The target is a DUF4178 domain-containing protein from Streptomycetaceae, or possibly one domain of it.

Target sequence: MAGLMDLRPGATLPGGATVLGAVQVRSATQRWAEYLLTGGTGGATLWLAVESLPDGTERSSYWHRSTARAAGFDPDLPTLDGQLLVVVERGDGEYRAVGEFGGLPGLRAGTGRLHYVDYTGPGLRASLEHFRPTDHDGLDGFDSPGLLGVEARPPA

Starting antibody Fv, with heavy (H:) and light (L:) chains each numbered sequentially: VH: QVQLVQSGAEVKKPGSSVKVSCKASGGIFTNLVFSWVRQAPGQGLEYLGWIYPANGVAKYNEKFKGRVTITADKSTSTAYMELSSLRSEDTAVYYCARSLVRDSGDPNPLDYWGQGTMVTVSS VL: DVVMTQSPLSLPVTLGQPASISCRSSQSSFYKGGKKYLYWFQQRPGQSPRRLIYKASIRASGVPDRFSGSGSGTDFTLKISRVEAEDVGVYYCMQGYSTPATFGQGTKLEIK

Co-folded model of the target and the binder:
């Protein structure tokens, strides 16, 4: 079967989740895709992230992302569930997005820039992302709360 | 007082490996990040990578991928950097530095530095 | 990788006079976060580097108040209001807002 890097809105994943929106990201050193899926709960959206590795293989992971958690999150003292997190990576990328994103802040179909901070803690991965559309109505996207993702187990 | 004490100078042949140690002592025993930075003679500073001993996660500068391995022994607060397939261009002083992550979660502040370890690669 | 460019690379200064070192990044930070992750280090002759400034403008513990940092976006400056003999050495900026962290080339400050 074709890889997961090229999914489009309407695609169905094993387990029945459907892609609602697709974000293709390119940085200076990496390419990856992020897919908003059906099946989010509890005020969080469900996402599949797929990274293309240098050896031609793909790595995927599921994430629960929340604007409300991002709004309460201090990136200068990053704490989740009582644990201080360590920054693994920061970076910027350019994105192209297609499909529907349900009014998530800063994210809509079109192009823009993405800023990300990836975190690690014992038994925990998290990521804070800020989206800034090319046609944004502010100076920078940093004033938005962004989306704070926590890595989820794959759907059974 | 906080101290980072590194292992002694080494002279190595091309194609071999070197392993440098960095022991943290004194001060607060908290979650630390140990970073490695090198400086070739007469040159500037170059970041190699870091390790967070509390969970064993390490991150490397992609320029050294496959040749550098960073490890730690959290019970002794000692970090190690191993560089393999040595070349003459690897001749440098290798520094460890630490970051106290309880204040920011950031591995980059490098608020205390070791004394440096000279590694000379020559035939 | 983000390239950090320092100017000047060599800075001879008369004792008691001010000194200014600039650092420019090849990439603007996404927002104001670049300030938070801009650092200055001092390396005296024969010694390890030590941190002088973090968050672009905050002096590390034990750093004299004659040192100050400023800047935002892509352009940052370290100033020494009155150079003393102990200030001889090489000064490096470093960015931590885009992985991997990278240093400027260094500025060698000498007393003339």
């Amino acid at each position: 079967m074709a890889g997961l890097m090229d999914l489009r809105p309407g695609a169905t994943l094993p387990g029945g989740a459907t892609v609602l929106g697709a974000v293709q990201v390119r940085s200076a050193t990496q390419r990856w895709a992020e897919y908003l899926l059906t099946g989010g709960t509890g005020g969080a959206t469900l996402w599949l992230a797929v990274e293309s590795l240098p050896d031609g293989t793909e790595r995927s992971s599921y994430w629960h992302r929340s604007t409300a958690r991002a709004a309460g999150f201090d990136p200068d003292l990053p704490t989740l569930d009582g644990q201080l997190l360590v920054v693994v990576e920061r970076g910027d990328g350019e994105y192209r997005a297609v499909g529907e994103f349900g009014g998530l802040p800063g994210l809509r179909a079109g192009t823009g820039r993405l800023h990300y901070v990836d975190y690690t803690g014992p038994g925990l991965r998290a990521s804070l992302e800020h989206f800034r559309p090319t046609d944004h109505d502010g100076l920078d996207g940093f004033d938005s709360p962004g989306l704070l993702g926590v890595e989820a187990r794959p759907p059974a | 007082q906080v101290q980072l004490v590194q292992s002694g100078a080494e002279v190595k042949k091309p194609g071999s490996s070197v392993k440098v140690s960095c022991k943290a002592s004194g001060g607060i025993f908290t979650n630390l990040v140990f970073s490695w930075v090198r400086q070739a003679p007469g040159q500037g500073l170059e970041y190699l990578g870091w390790i967070y001993p509390a969970n064993g996660v390490a991150k490397y500068n992609e320029k050294f991928k496959g040749r550098v391995t960073i490890t730690a022994d959290k019970s002794t607060s000692t970090a190690y950097m191993e560089l393999s397939s040595l070349r003459s261009e690897d001749t440098a002083v290798y520094y460890c530095a630490r970051s106290l992550v309880r204040d920011s979660g950031d591995p980059n502040p490098l608020d205390y530095w070791g004394q440096g370890t000279m590694v000379t690669v020559s035939s | 990788d983000v390239v950090m460019t320092q100017s000047p690379l060599s800075l001879p200064v008369t004792l008691g006079q001010p000194a200014s070192i600039s650092c420019r990044s090849s990439q603007s930070s996404f927002y104001k976060g670049g300030k938070k992750y801009l650092y200055w280090f001092q390396q005296r002759p024969g010694q390890s580097p030590r941190r002088l400034i973090y968050k672009a403008s905050i002096r590390a513990s034990g750093v004299p108040d004659r040192f100050s940092g400023s800047g935002s976006g892509t352009d940052f400056t370290l100033k020494i209001s009155r150079v003393e003999a102990e200030d001889v050495g090489v000064y490096y900026c470093m960015q931590g807002y885009s992985t991997p962290a990278t240093f400027g080339q260094g500025t060698k400050l000498e007393i003339k």

Nothing was tested at the bench; every structure and every effect on binding is a model's prediction.

## Round 1: H:Lys59, L:Lys36 and L:Ser98

What would you expect H:Lys59→Asn + L:Lys36→Gln + L:Ser98→Glu to do to binding? The prediction is a large weakening, so the starting design stays.

H:Lys59 originally forms a salt bridge with target Glu89, and L:Lys36 another with target Asp76. The variant cannot be placed reliably on the target. Removing both positive charges and adding a negative one probably suits this acidic surface poorly, though no single edit can be blamed.

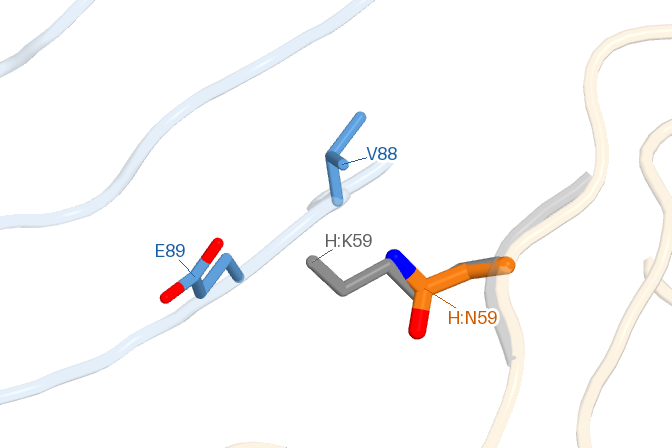
H:Lys59→Asn overlaid on the earlier pose near target Val88 and Glu89, with the old side chain gray, the new one orange and target residues blue. In every panel, a dashed line is a polar contact in that particular model; the description keeps to bonds found in a majority of the models.

## Round 2: L:Ser98

Judge L:Ser98→Tyr: does binding drop? No, it is predicted to climb, and the variant becomes the best design so far.

The serine in CDR-L3 only grazes target Arg90 and Gly91. Tyrosine rests against Gly91 and hydrogen bonds to target Asp92, suggesting that its longer reach helps. Neighboring L:Tyr97 gains contacts with target Arg90 and His115, while L:Gly96 loses its backbone bond to Arg90 and L:Phe30 leaves target Arg113.

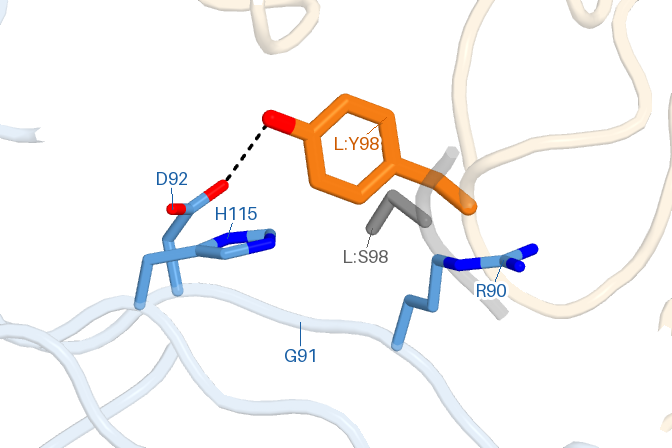
L:Ser98→Tyr with target Arg90, Gly91, Asp92 and His115.

## Round 3: H:Val57, H:Arg102 and H:Ser104

Does H:Val57→Phe + H:Arg102→Leu + H:Ser104→Pro raise binding? It doesn't; predicted binding falls, and the edits are dropped.

H:Phe57 keeps valine's contact with target Thr120 and adds Val88. In CDR-H3, glancing contacts become closer ones, with H:Leu102 against target Leu84 and H:Pro104 against Leu77 and Leu84. However, H:Gly105 loses its backbone hydrogen bond with target Val87. Proline may constrain the loop at a cost greater than the added packing, but its effect is not isolated.

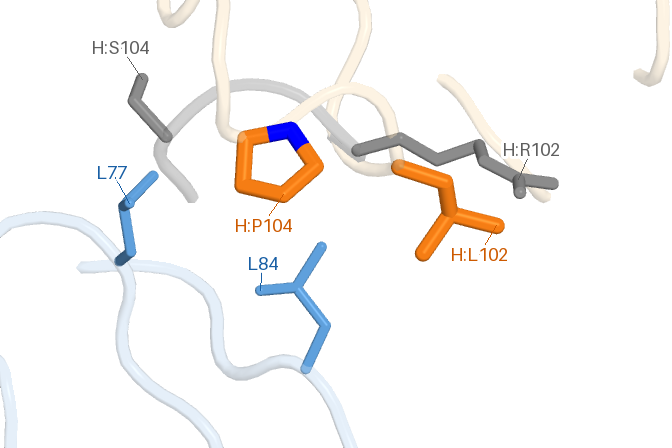
H:Ser104→Pro + H:Arg102→Leu near target Leu77 and Leu84, with the old binder overlaid on the new pose.

## Round 4: H:Val101

What, if anything, should H:Val101→Pro do to binding? It is expected to weaken it greatly, and valine stays.

Valine sits against target Leu84 and Val86, a good hydrophobic match. With proline, no dependable binding arrangement emerges. Proline is also nonpolar, so the likelier trouble is its ring, which restricts the backbone of CDR-H3.

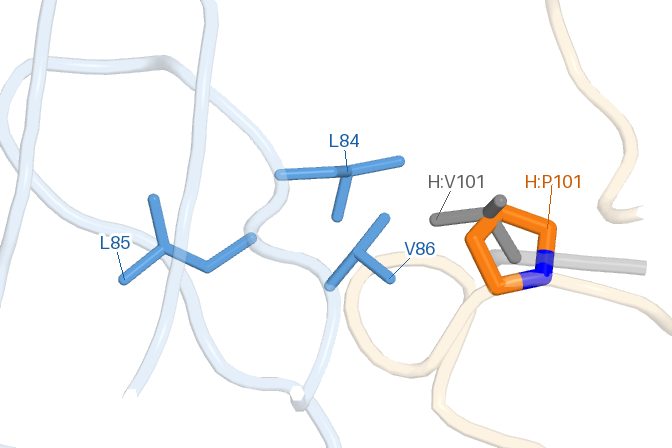
H:Val101→Pro overlaid on the earlier pose, with target Leu84, Leu85 and Val86.

## Round 5: H:Ser104, H:Gly105 and L:Tyr98

Consider H:Ser104→Pro + H:Gly105→Ser + L:Tyr98→Phe: does binding drop? Yes, modelled binding drops steeply, and none of the edits is kept.

H:Pro104 meets target Leu77, but H:Ser105 lacks glycine's backbone bond with target Val87. L:Phe98 lies against target Gly91 and Asp92 with no hydroxyl to bond to the latter. New contacts from L:Phe30 and L:Gly96 apparently cannot compensate. The lost hydrogen bonds are plausible causes, although the edits cannot be judged separately.

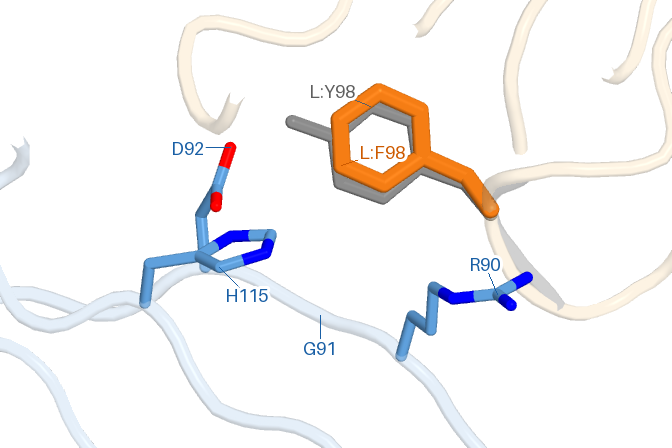
L:Tyr98→Phe with target Arg90, Gly91, Asp92 and His115.

## Round 6: L:Tyr37

Does L:Tyr37→Asp raise binding? It doesn't; it lowers computed binding, so tyrosine remains.

The tyrosine in CDR-L1 lies against target Arg90, and aspartate replaces that packing with a salt bridge. H:Asp106 already pairs with Arg90 in the best design so far, so another acid here may add less than the aromatic ring provides.

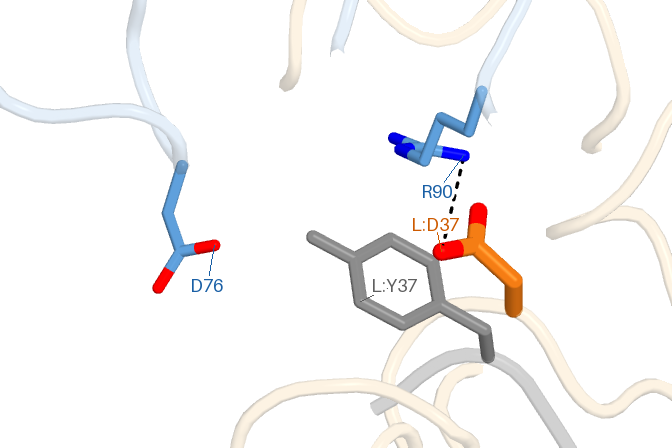
L:Tyr37→Asp with target Asp76 and Arg90.

## Round 7: L:Thr99

How would you expect L:Thr99→Lys to affect binding? The model has it much weaker, and the edit is discarded.

Threonine nestles against target Glu89 and hydrogen bonds to the backbone of target Arg90. Lysine could in principle pair with Glu89, yet the variant finds no convincing fit. A long, charged side chain may not be accommodated so close to the target's strand.

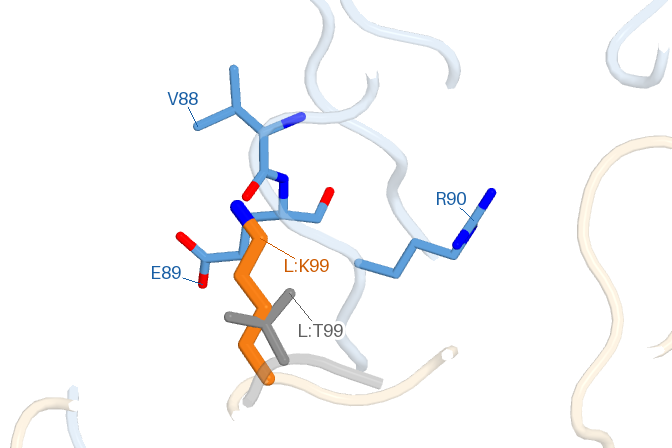
L:Thr99→Lys overlaid on the earlier pose, with target Val88, Glu89 and Arg90.

## Round 8: H:Asp103

Judge H:Asp103→Arg: does binding drop? Yes, a large drop is predicted, and aspartate is retained.

The aspartate only brushes target Asp76 and Leu77, and the variant's placement is uncertain, so contacts do not explain the loss. A bulkier residue of opposite charge might disturb the shape of CDR-H3.

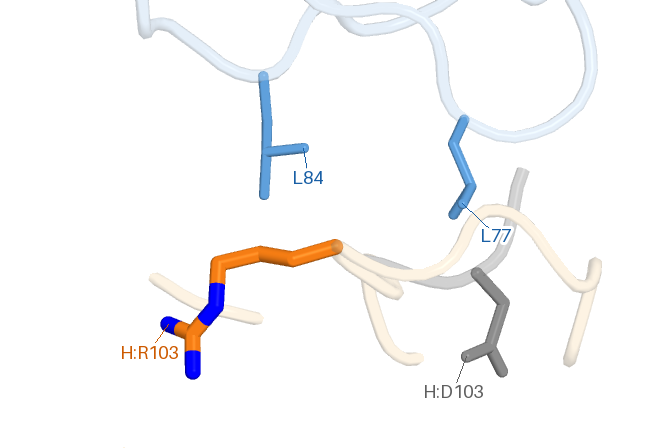
H:Asp103→Arg overlaid on the earlier pose, with target Leu77 and Leu84.

## Round 9: H:Asp106

Would you say H:Asp106→Glu raises binding? It doesn't; predicted binding is far lower, and the edit is set aside.

Aspartate forms a salt bridge with target Arg90, whereas glutamate makes no lasting contact with the target. The charge is the same, so the pairing seems to depend on a geometry that one extra methylene group upsets.

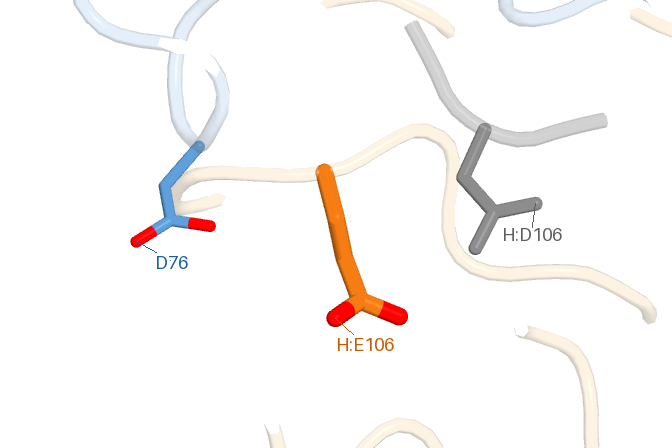
H:Asp106→Glu near target Asp76, with the old binder overlaid on the new pose.

## Round 10: H:Val57, H:Leu100 and L:Gly96

What would you expect from H:Val57→Phe + H:Leu100→Ser + L:Gly96→Asp? Binding is predicted to strengthen, making this the best design so far.

H:Phe57 again spans target Val88 and Thr120, where valine reaches only Thr120. L:Asp96 turns a faint contact with target Arg90 into a hydrogen bond through its own backbone, and H:Tyr52 gains a bond to the backbone of target Leu84. Neither H:Leu100 nor H:Ser100 consistently touches the target. The credit cannot be divided, and the same phenylalanine appears in the losing combination of round 3.

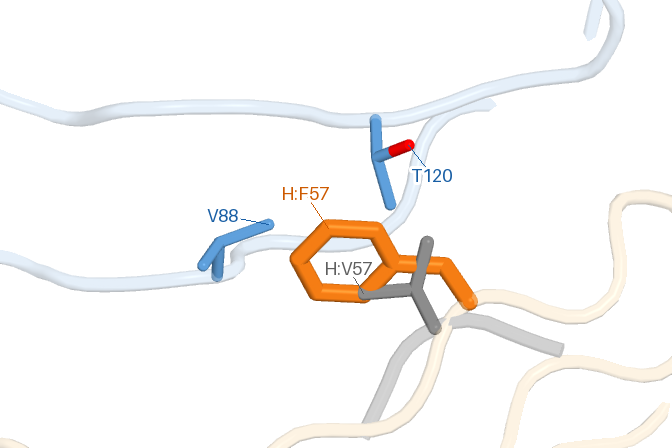
H:Val57→Phe with target Val88 and Thr120.

## Round 11: H:Val101 again

Consider H:Val101→Pro in this updated design: does binding drop? Yes, computed binding drops, and valine stays.

This time the complex can be modelled. Proline keeps the contact with target Leu84 but loses Val86, and L:Tyr98 stops packing against target Gly91 and Asp92. Together with round 4, this suggests that valine's shape or freer backbone helps seat the antibody.

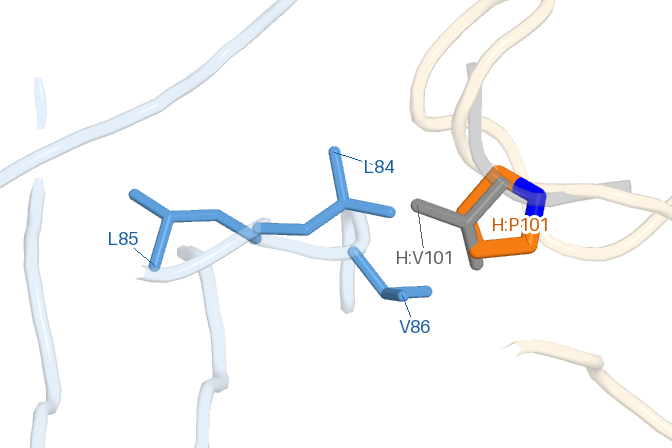
H:Val101→Pro with target Leu84, Leu85 and Val86.

## Round 12: L:Tyr31

Does L:Tyr31→Leu raise binding? It doesn't; predicted binding is about flat, and the edit is not carried forward.

Tyrosine touches target His115, His130 and Phe142 and hydrogen bonds to His130. Leucine holds none of these contacts, and L:Tyr98 also loses its packing against target Gly91 and Asp92. The contacts do not explain the even result; they may simply contribute little.

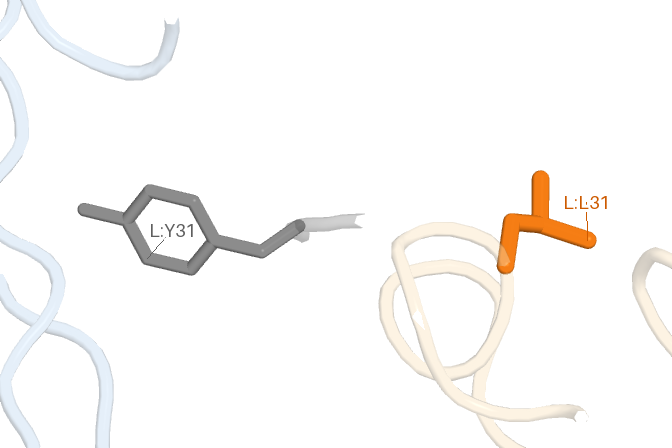
L:Tyr31→Leu with the old binder overlaid on the new pose and no target residue near enough to draw.

## Round 13: H:Tyr52

What should H:Tyr52→Arg do to binding, if anything? It is expected to weaken it severely, so tyrosine is kept.

This CDR-H2 tyrosine covers target Val86 and hydrogen bonds to the backbone of target Leu84. The arginine variant yields no trustworthy complex. A flexible, charged side chain is probably a poor substitute for a ring on this hydrophobic patch.

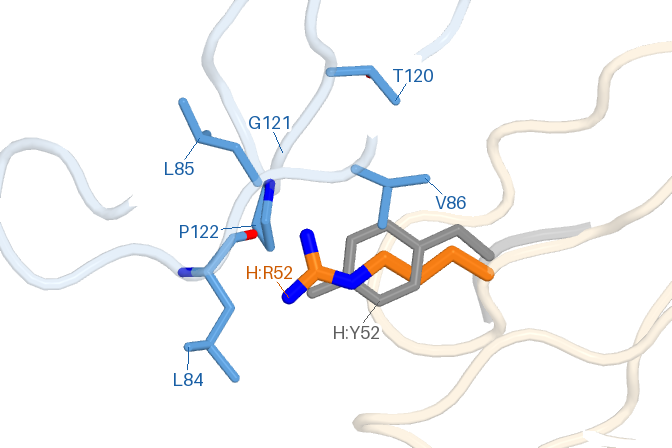
H:Tyr52→Arg overlaid on the earlier pose, with target Leu84 to Val86 and Thr120 to Pro122.

## Round 14: L:Lys32

Judge L:Lys32→Ser: does binding drop? No, modelled binding climbs, and the edit is kept.

Lysine merely skims target Phe142, serine has no stable contact, and L:Tyr31 loses its packing against Phe142. These changes do not account for the gain. Perhaps it helps to trim a long, charged side chain that has no acidic partner on the target.

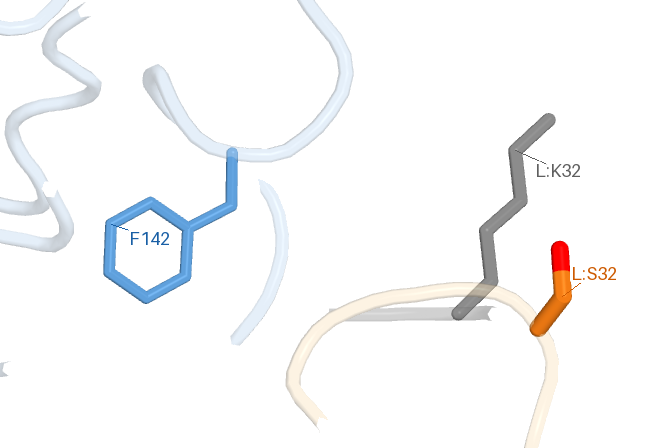
L:Lys32→Ser with target Phe142.

## What the predictions favor

The best design overall comes from round 14 and carries H:Val57→Phe + H:Leu100→Ser + L:Lys32→Ser + L:Gly96→Asp + L:Ser98→Tyr. It is predicted to bind far better than the start, with a confidently modelled interface.

Final sequence: VH: QVQLVQSGAEVKKPGSSVKVSCKASGGIFTNLVFSWVRQAPGQGLEYLGWIYPANGFAKYNEKFKGRVTITADKSTSTAYMELSSLRSEDTAVYYCARSSVRDSGDPNPLDYWGQGTMVTVSS VL: DVVMTQSPLSLPVTLGQPASISCRSSQSSFYSGGKKYLYWFQQRPGQSPRRLIYKASIRASGVPDRFSGSGSGTDFTLKISRVEAEDVGVYYCMQDYYTPATFGQGTKLEIK

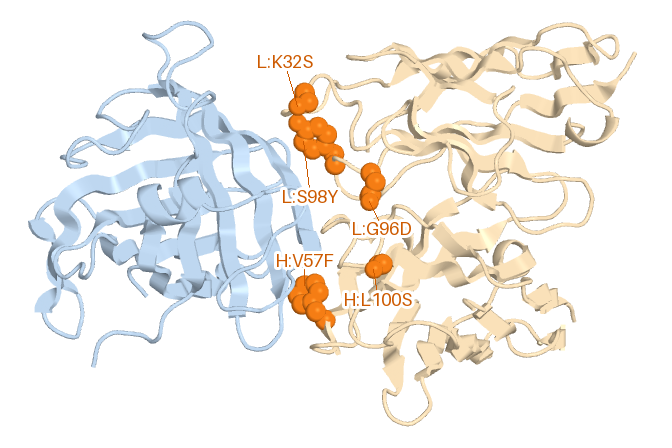
The whole final complex, with the target pale blue, the binder pale orange and side chains that differ from the start as orange spheres.

The predictions favor a binder that follows the target's chemistry from Leu84 to Asp92. Hydrophobic Leu84, Val86, Val87 and Val88 suit aromatic and nonpolar partners: H:Trp50, H:Tyr52, H:Phe57, H:Val101 and H:Pro107. H:Gly105 adds backbone bonds to target Val87 and Asp76.

Among the target's charged residues, Glu89 and Asp76 pair with H:Lys59 and L:Lys36. Target Arg90 is best served by the short acid H:Asp106 together with the rings of L:Tyr37 and L:Tyr97. The models also favor L:Tyr98 to reach target Asp92, compact L:Thr99 beside the strand, and small L:Ser32 at the edge.

They disfavor proline in place of H:Val101, long positive side chains replacing H:Tyr52, H:Asp103 or L:Thr99, a longer acid at H:Asp106, and an acid replacing L:Tyr37. Combinations that give up the lysine salt bridges or the backbone bond to target Val87 also fare poorly, the latter even when they add packing elsewhere.